# Mutations at a nanobody interface with LolB

## The starting interface

The starting design is a 118-residue nanobody modelled against a mostly β-stranded surface of the outer-membrane lipoprotein LolB from Moraxella lincolnii. All structures and binding outcomes here come from computation, not experiment.

Target sequence: MALSAVLSASWLVGCQSTPNTTASNMPAQTVSDIKASEIKASEITASDMTPLTPIKPDKFALLGKIGMVNTSNNQAGSAFYAWGQEQDRFTIELQGALGLGLTTITYNGSTAMLKNARIGTMTAPTPEALLLQATNWQAPISHLPYWLSGSPAPSDTTQHQDEHGRLTQAVNGEWTAHFTYPNDVKHHHDTRLDGYPYALPNQITATHANGSKLTMSIRHQ

Starting nanobody: QVQLVESGGGLVQPGGSLRLSCVASGFTFRIYTMNWFRQAPGKEREFVAGVTGGFGSTYYADSVKGRFTVSRDDAKNTVYLQMNSLKPEDTGVYYCKREDEPSGDDLWGQGTQVTVSS

Co-folded model of the target and the binder:
């Protein structure tokens, strides 16, 4: 049979993953990447937007669902989560969709601890080290307080914003975070985080270059 | 001024009931797990009951399960311990504790005395 699938090999259509690295940033054919480039108004407008400053709320409490795909160990799973944060201190509670019991993860700024009735207690110097120890997975735990609050995290290297100035994408290392917001702008000014300057997303998706993925729905309390 | 203040202790006959309260101040109460411990004379403090800040899950020592109920009211920054069917073995000082694991910086109240005797 003819390889009609060869036409589907135009997975270059999925070049959305390449637009960030896009040849369109190839203004190299002119001094455009230097100084004398002819930039369209829309590109100038996008490049002229002021990057958001990393700002984490002093405290917050979230409920939602978390979904994970870890390609390094071929595991996937989901859970309900509750996240309580005060400064650098947090408590995360995870309860599996199948009712497998409560897992509690705490971090006090210097030590992370995981507790679960079946596996007992584990400790590590950082939440990232704890996650690696418990699941053999590296994930951007220290970035999540910022991303969950609609902020870039410290050391994020790239940001995109929508026409309303809301963060829509942030890149840190091999992780790319995408941010989704409620459609009703008036409900965006919920008073639960009065004085916080950024719009609050209702979902984030973080994707690693290796295909691993973290999706979190977000309901502020 | 981070503190926990217990109240509601007293003298009660076996089979009686008491309700303890612990009012928190100076921190974001709703995100912390709150525990009750007790200490009988000459013994170490022992866990009694706890309630998590996130889902509100509750835990009980086997010795009190079915008789005691822990609850919280986040609007009032207060955790409660309803103690029913009290026994002389329940006598002791009851402490409210903010769980601060894994640190050693646990926050304790001053305690409230519960005495169960005829």
């Amino acid at each position: 049979m003819a390889l009609s699938a060869v036409l589907s090999a135009s997975w270059l259509v999925g070049c959305q993953s390449t637009p960030n690295t896009t040849a369109s940033n190839m203004p190299a054919q002119t001094v455009s990447d230097i100084k004398a480039s002819e930039i369209k108004a829309s590109e100038i407008t996008a490049s002229d937007m002021t990057p958001l400053t990393p700002i984490k709320p002093d405290k917050f409490a979230l409920l939602g669902k978390i979904g994970m795909v870890n390609t390094s160990n071929n595991q996937a799973g989901s859970a309900f989560y509750a996240w309580g944060q005060e400064q650098d201190r947090f408590t995360i509670e995870l309860q599996g969709a199948l009712g497998l019991g409560l897992t509690t993860i705490t971090y006090n700024g210097s030590t992370a601890m995981l507790k679960n009735a079946r596996i007992g207690t584990m400790t590590a110097p950082t939440p990232e080290a704890l996650l690696l120890q418990a699941t053999n997975w590296q994930a951007p735990i220290s970035h999540l307080p910022y991303w969950l609050s609609g902020s870039p995290a410290p050391s994020d290297t790239t940001q995109h914003q929508d026409e309303h100035g809301r963060l829509t994408q942030a890149v840190n290392g091999e992780w790319t975070a995408h941010f989704t917001y409620p459609n009703d702008v008036k409900h965006h000014h919920d008073t639960r985080l009065d004085g916080y300057p950024y719009a609050l997303p209702n979902q984030i998706t973080a994707t690693h270059a290796n295909g691993s993925k973290l999706t979190m729905s977000i309901r502020h309390q | 001024q981070v503190q926990l203040v217990e109240s509601g202790g007293g003298l009660v006959q076996p089979g009686g009931s008491l309700r303890l309260s612990c009012v928190a101040s100076g921190f974001t109460f709703r995100i912390y797990t709150m525990n009750w411990f007790r200490q009988a004379p000459g013994k170490e403090r022992e866990f009694v009951a706890g309630v998590t800040g996130g889902f509100g899950s509750t835990y009980y020592a086997d010795s009190v399960k079915g008789r005691f109920t822990v609850s919280r009211d986040d609007a009032k920054n207060t955790v409660y311990l309803q103690m029913n069917s009290l026994k002389p073995e329940d006598t002791g000082v009851y402490y409210c504790k903010r769980e601060d694991e894994p640190s050693g910086d646990d926050l304790w109240g001053q305690g409230t005395q519960v005495t169960v005797s005829s």

Numbering is sequential along each chain, without an antibody scheme. In CDR1, Thr28 and Tyr32 hydrogen-bond to target Glu86. In CDR2, Thr52 hydrogen-bonds to target Glu93, and Phe55 rests against target Leu63, Phe80, Tyr81 and Ala82. In CDR3, Asp100 and Glu101 form salt bridges with target Arg89 and Lys115, respectively.

Each design mutates the reference, the best nanobody so far, and is compared with it.

## The loops around target Ala61, Glu86 and Asn108

R30G, in CDR1, is predicted to weaken binding greatly. Arg30 only grazes target Ala61 and Gln221, yet with glycine the complex cannot be modelled reliably. So little contact does not explain the loss; glycine may make the loop too flexible.

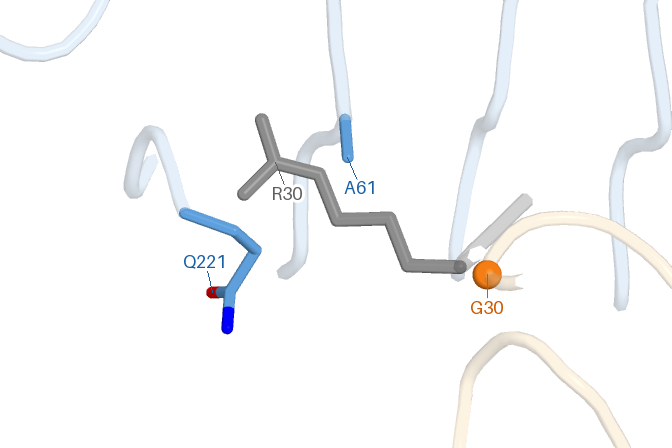
R30G near target Ala61 and Gln221, with the old side chain gray, the new one orange and target residues blue. The close-ups each come from a single predicted structure, whose polar contacts are dashed; a bond that most other predictions lack is treated as absent in the text.

With G53K in CDR2 and P102Y in CDR3, predicted affinity falls sharply. Gly53 lies lightly against target Glu93, while Pro102 contacts target Asn108 and Thr111 through Met113. No dependable binding geometry emerges, and either larger side chain could be responsible.

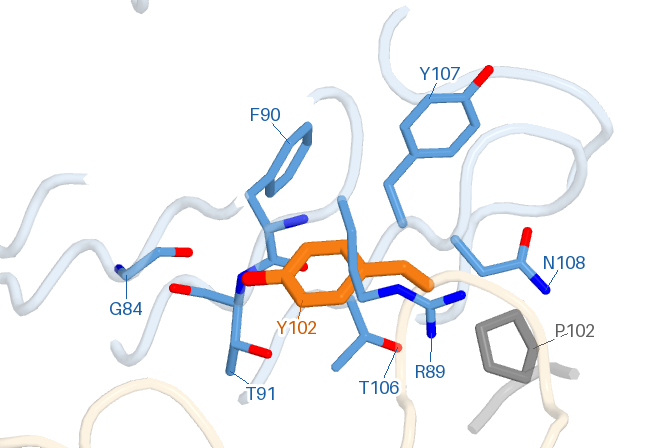
P102Y laid onto the reference pose, with target Arg89, Thr91, Thr106 and Asn108.

I31L, in CDR1, is computed to be highly favorable. Ile31 contacts target Gly84, Gln85 and Glu86. Leucine keeps the first two, reaches Arg89 and Phe90, and makes a backbone hydrogen bond to Thr91. Elsewhere, binder Gly53 gains a backbone hydrogen bond to target Glu93, and the CDR3 acids exchange salt-bridge partners. Leucine branches farther from the backbone, which may let the loop settle better against the strands. This design becomes the reference.

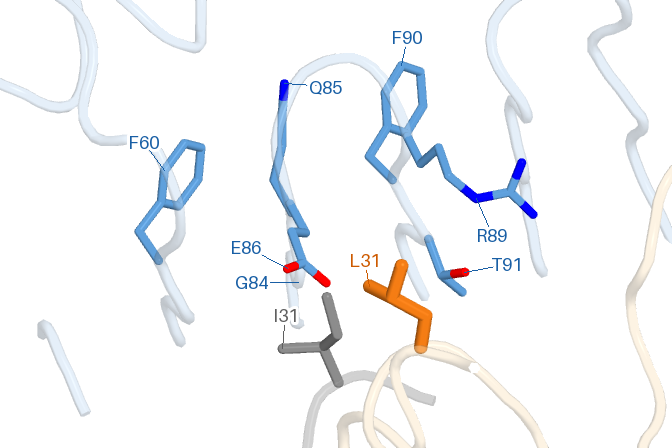
I31L with target Gly84, Gln85, Glu86, Arg89, Phe90 and Thr91.

## CDR3 and CDR2 along the strands

E101I, in CDR3, is predicted to be very damaging. Glu101 now forms a salt bridge with target Arg89 and a hydrogen bond with Asn108; isoleucine offers only nonpolar contact with Thr106 and Met113. Binder Asp100 also loses its bridge to target Lys115, suggesting that this region rewards charge pairing over hydrophobic contact.

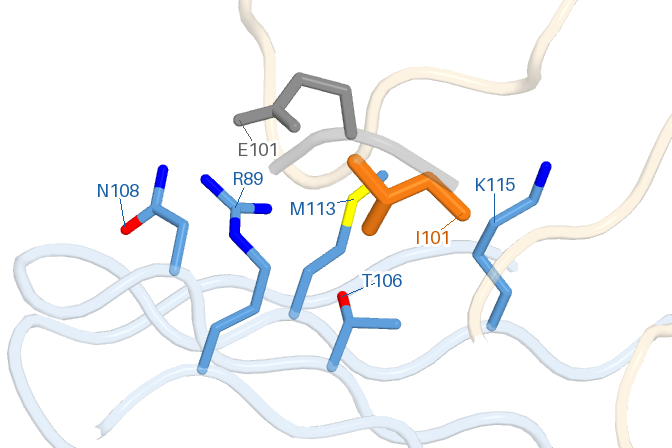
E101I with target Arg89, Thr106, Asn108, Met113 and Lys115.

When G53I accompanies E101I, predicted binding is weaker than for the reference. The nanobody shifts, and Ile101 lies along target Thr106, Asn108 and Thr111 through Met113, again without the salt bridge. Ile53 trades glycine's hydrogen bond for contact with target Ala82, Trp83 and Thr91. The loss is smaller than with E101I alone, so Ile53 appears to compensate in part.

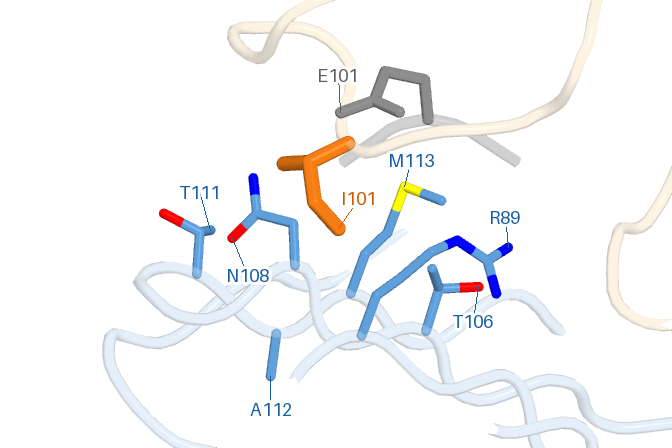
E101I in the double mutant, with target Arg89, Thr106, Asn108 and Met113.

For T52W, in CDR2, predicted affinity drops steeply. Thr52 hydrogen-bonds to target Glu93 and touches Leu102, whereas the tryptophan variant has no reliable placement. The indole is probably too large for a site suited to a small hydroxyl group.

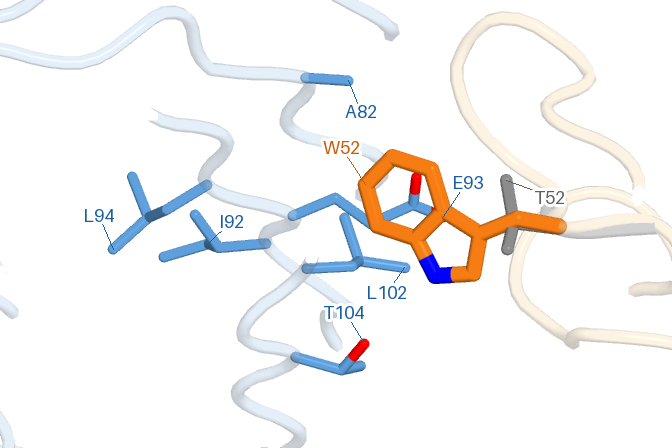
T52W laid onto the reference pose, with target Ala82, Glu93, Leu102 and Thr104.

## Contacts near target Ala82 and Gly84

R30F is computed to be strongly unfavorable. Phenylalanine contacts target Phe60, Ala61 and Gly84 more fully than arginine touches its neighbors, but hydrogen bonds from binder Tyr32 to target Arg89 and from binder Gly53 to target Glu93 disappear. Taken with R30G, this suggests that Arg30 supports the loop arrangement indirectly.

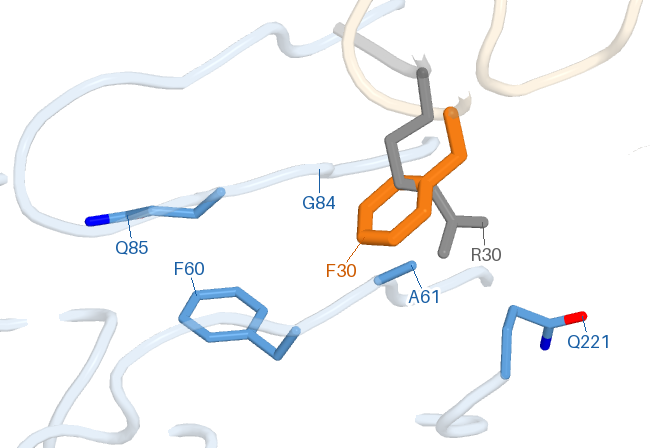
R30F with target Phe60, Ala61, Gly84 and Gln221.

T52S together with G53I is predicted to weaken binding substantially. Serine keeps the hydrogen bond to target Glu93 but loses threonine's packing against Glu93 and Leu102. Ile53 again meets target Ala82, Trp83 and Thr91, while binder Thr28 loses a hydrogen bond to target Glu86. The missing threonine methyl may matter, although neither mutation is tested alone.

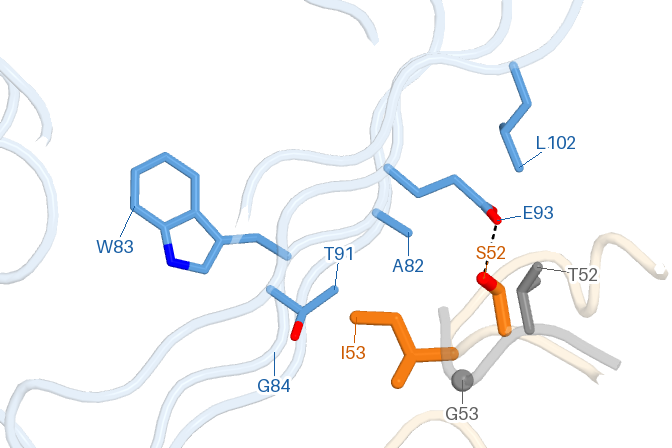
T52S and G53I with target Ala82, Trp83, Thr91, Glu93 and Leu102.

G53I combined with G104E, in CDR3, is predicted to strengthen binding. Ile53 replaces glycine's hydrogen bond to target Glu93 with packing against Ala82, Trp83 and Thr91; neither glycine nor glutamate at binder position 104 makes lasting target contact. The nanobody shifts, bringing its Leu31 against target Lys59, Ala61 and Gly84. The added nonpolar contact plausibly helps, but an indirect contribution from Glu104 cannot be excluded. Both mutations join I31L in the new reference.

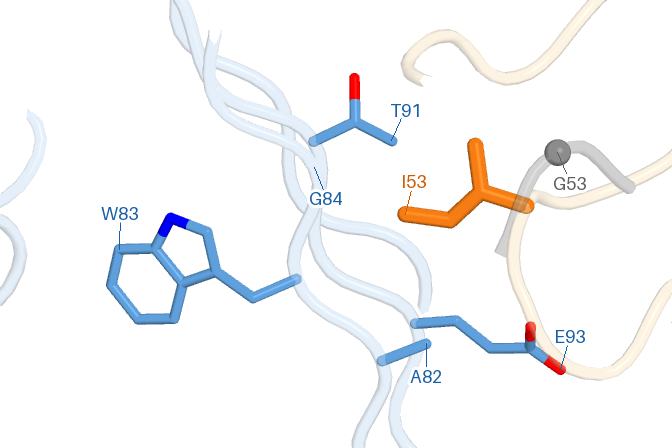
G53I with target Ala82, Trp83, Gly84, Thr91 and Glu93.

## CDR3 beside target Arg89 and Lys115

With R98Y, predicted binding is much weaker. Binder Arg98 lies near the similarly charged target Arg89, and tyrosine removes that apparent repulsion without making a stable contact. Hydrogen bonds from the binder to target Glu93, Thr104 and Lys115 are lost, so Arg98 may help organize the loops.

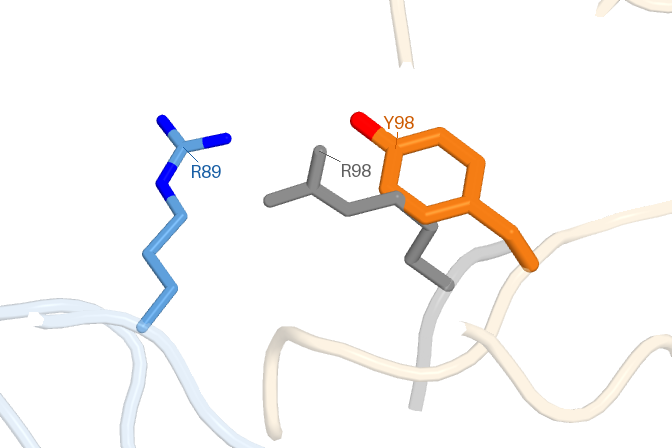
R98Y with target Arg89.

P102Y alone is predicted to be severely damaging. In this reference Pro102 only brushes target Asn108 and Thr111, yet the variant cannot be placed with confidence. Proline's backbone constraint may shape CDR3, or tyrosine may not fit; either could also account for the result with G53K and P102Y.

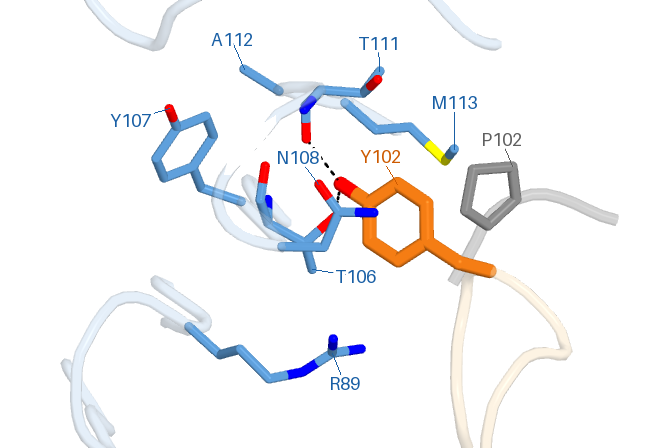
P102Y with target Arg89, Thr106, Asn108, Thr111 and Met113.

Under E99G, predicted affinity falls markedly. Binder Glu99 hydrogen-bonds to target Thr104, lies against Thr106 and forms a salt bridge with Lys115. Glycine keeps none of these, and binder Asn35 also loses its hydrogen bond to that lysine. The glutamate appears to anchor a wider polar network.

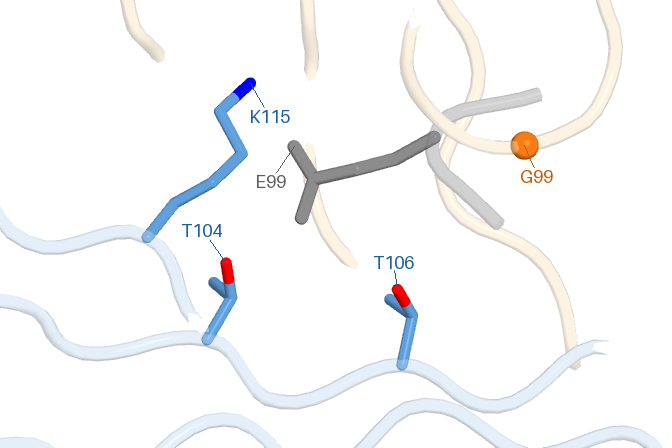
E99G with target Thr104, Thr106 and Lys115.

## CDR1 and the polar strand contacts

L31I paired with T52E is computed to be very unfavorable. In the reference, Leu31 contacts target Lys59, Ala61 and Gly84, and Thr52 hydrogen-bonds to Glu93; the variant yields no trustworthy complex. A glutamate beside target Glu93 would probably be repelled, though the reversion at position 31 may contribute.

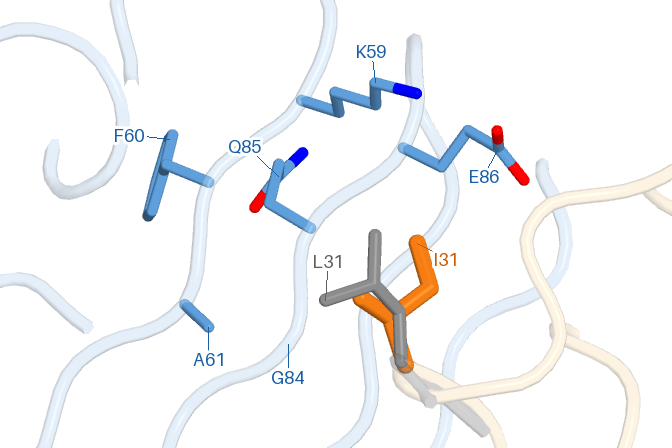
L31I laid onto the reference pose, with target Lys59, Ala61, Gly84 and Glu86.

L31I with E99D is predicted to weaken binding. Ile31 leaves target Lys59 and Ala61 for Gln85 and Glu86, and binder Thr28 and Tyr32 each lose a hydrogen bond to that glutamate. Asp99 retains the charge but none of Glu99's steady contacts, perhaps because it is too short. The two effects cannot be separated.

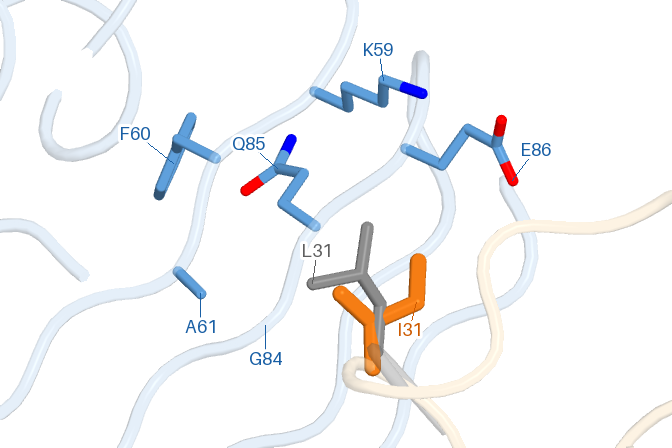
L31I with target Lys59, Ala61, Gly84, Gln85 and Glu86.

For T58I, in CDR2, predicted binding is far weaker. Thr58 has marginal contact with target Leu102, and isoleucine has no persistent contact. Binder Asn35 loses its hydrogen bond to target Lys115, and binder Asp100 its contact with target Thr106, but the local contacts do not explain so large an effect.

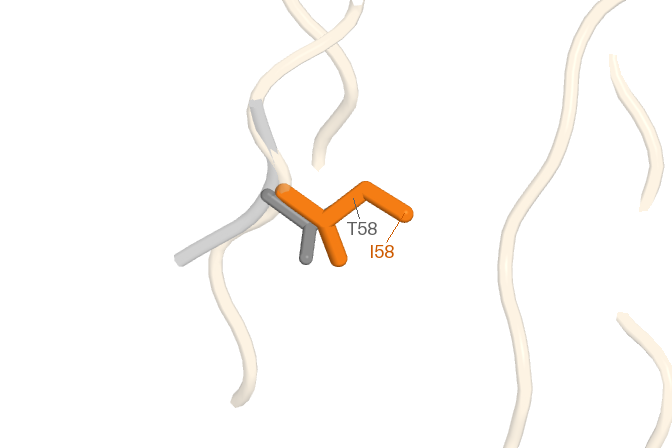
T58I, with no target residue close enough to be drawn.

## What the LolB surface favors

The best design carries I31L, G53I and G104E. Its interface is modelled with confidence, and its predicted binding is much stronger than that of the starting nanobody.

Final nanobody: QVQLVESGGGLVQPGGSLRLSCVASGFTFRLYTMNWFRQAPGKEREFVAGVTIGFGSTYYADSVKGRFTVSRDDAKNTVYLQMNSLKPEDTGVYYCKREDEPSEDDLWGQGTQVTVSS

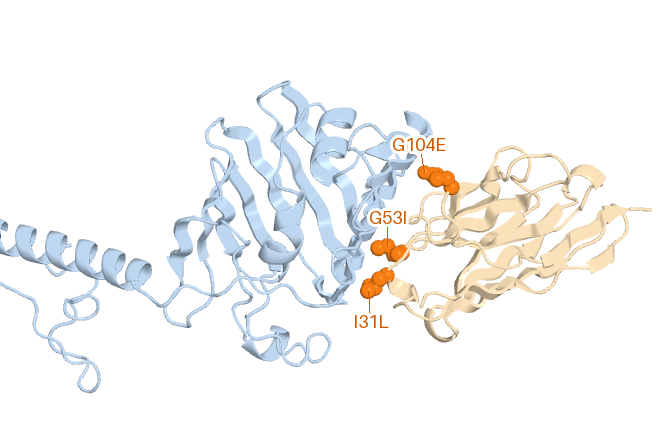
The final complex, with LolB pale blue, the nanobody pale orange and the side chains that differ from the start as orange spheres.

The predictions favor leucine at binder position 31, near target Ala61 and Gly84, and, less certainly, isoleucine at 53, against target Ala82, Trp83 and Thr91. They favor threonine at 52 to meet target Glu93, and glutamates at 99 and 101 to pair with target Lys115 and Arg89. Binder Thr28 and Tyr32 at target Glu86, Phe55 on the nonpolar patch around target Phe80, and Asp100 at target Arg89 also carry the modelled interface, though none is varied.

The predictions argue against a bulky or, probably, acidic residue at binder position 52, and against removing the CDR3 glutamate charges at 99 and 101. They also favor keeping binder Arg30, Thr58, Arg98 and Pro102: these make little favorable contact with LolB in the final model, yet every substitution tried at them is predicted to be damaging.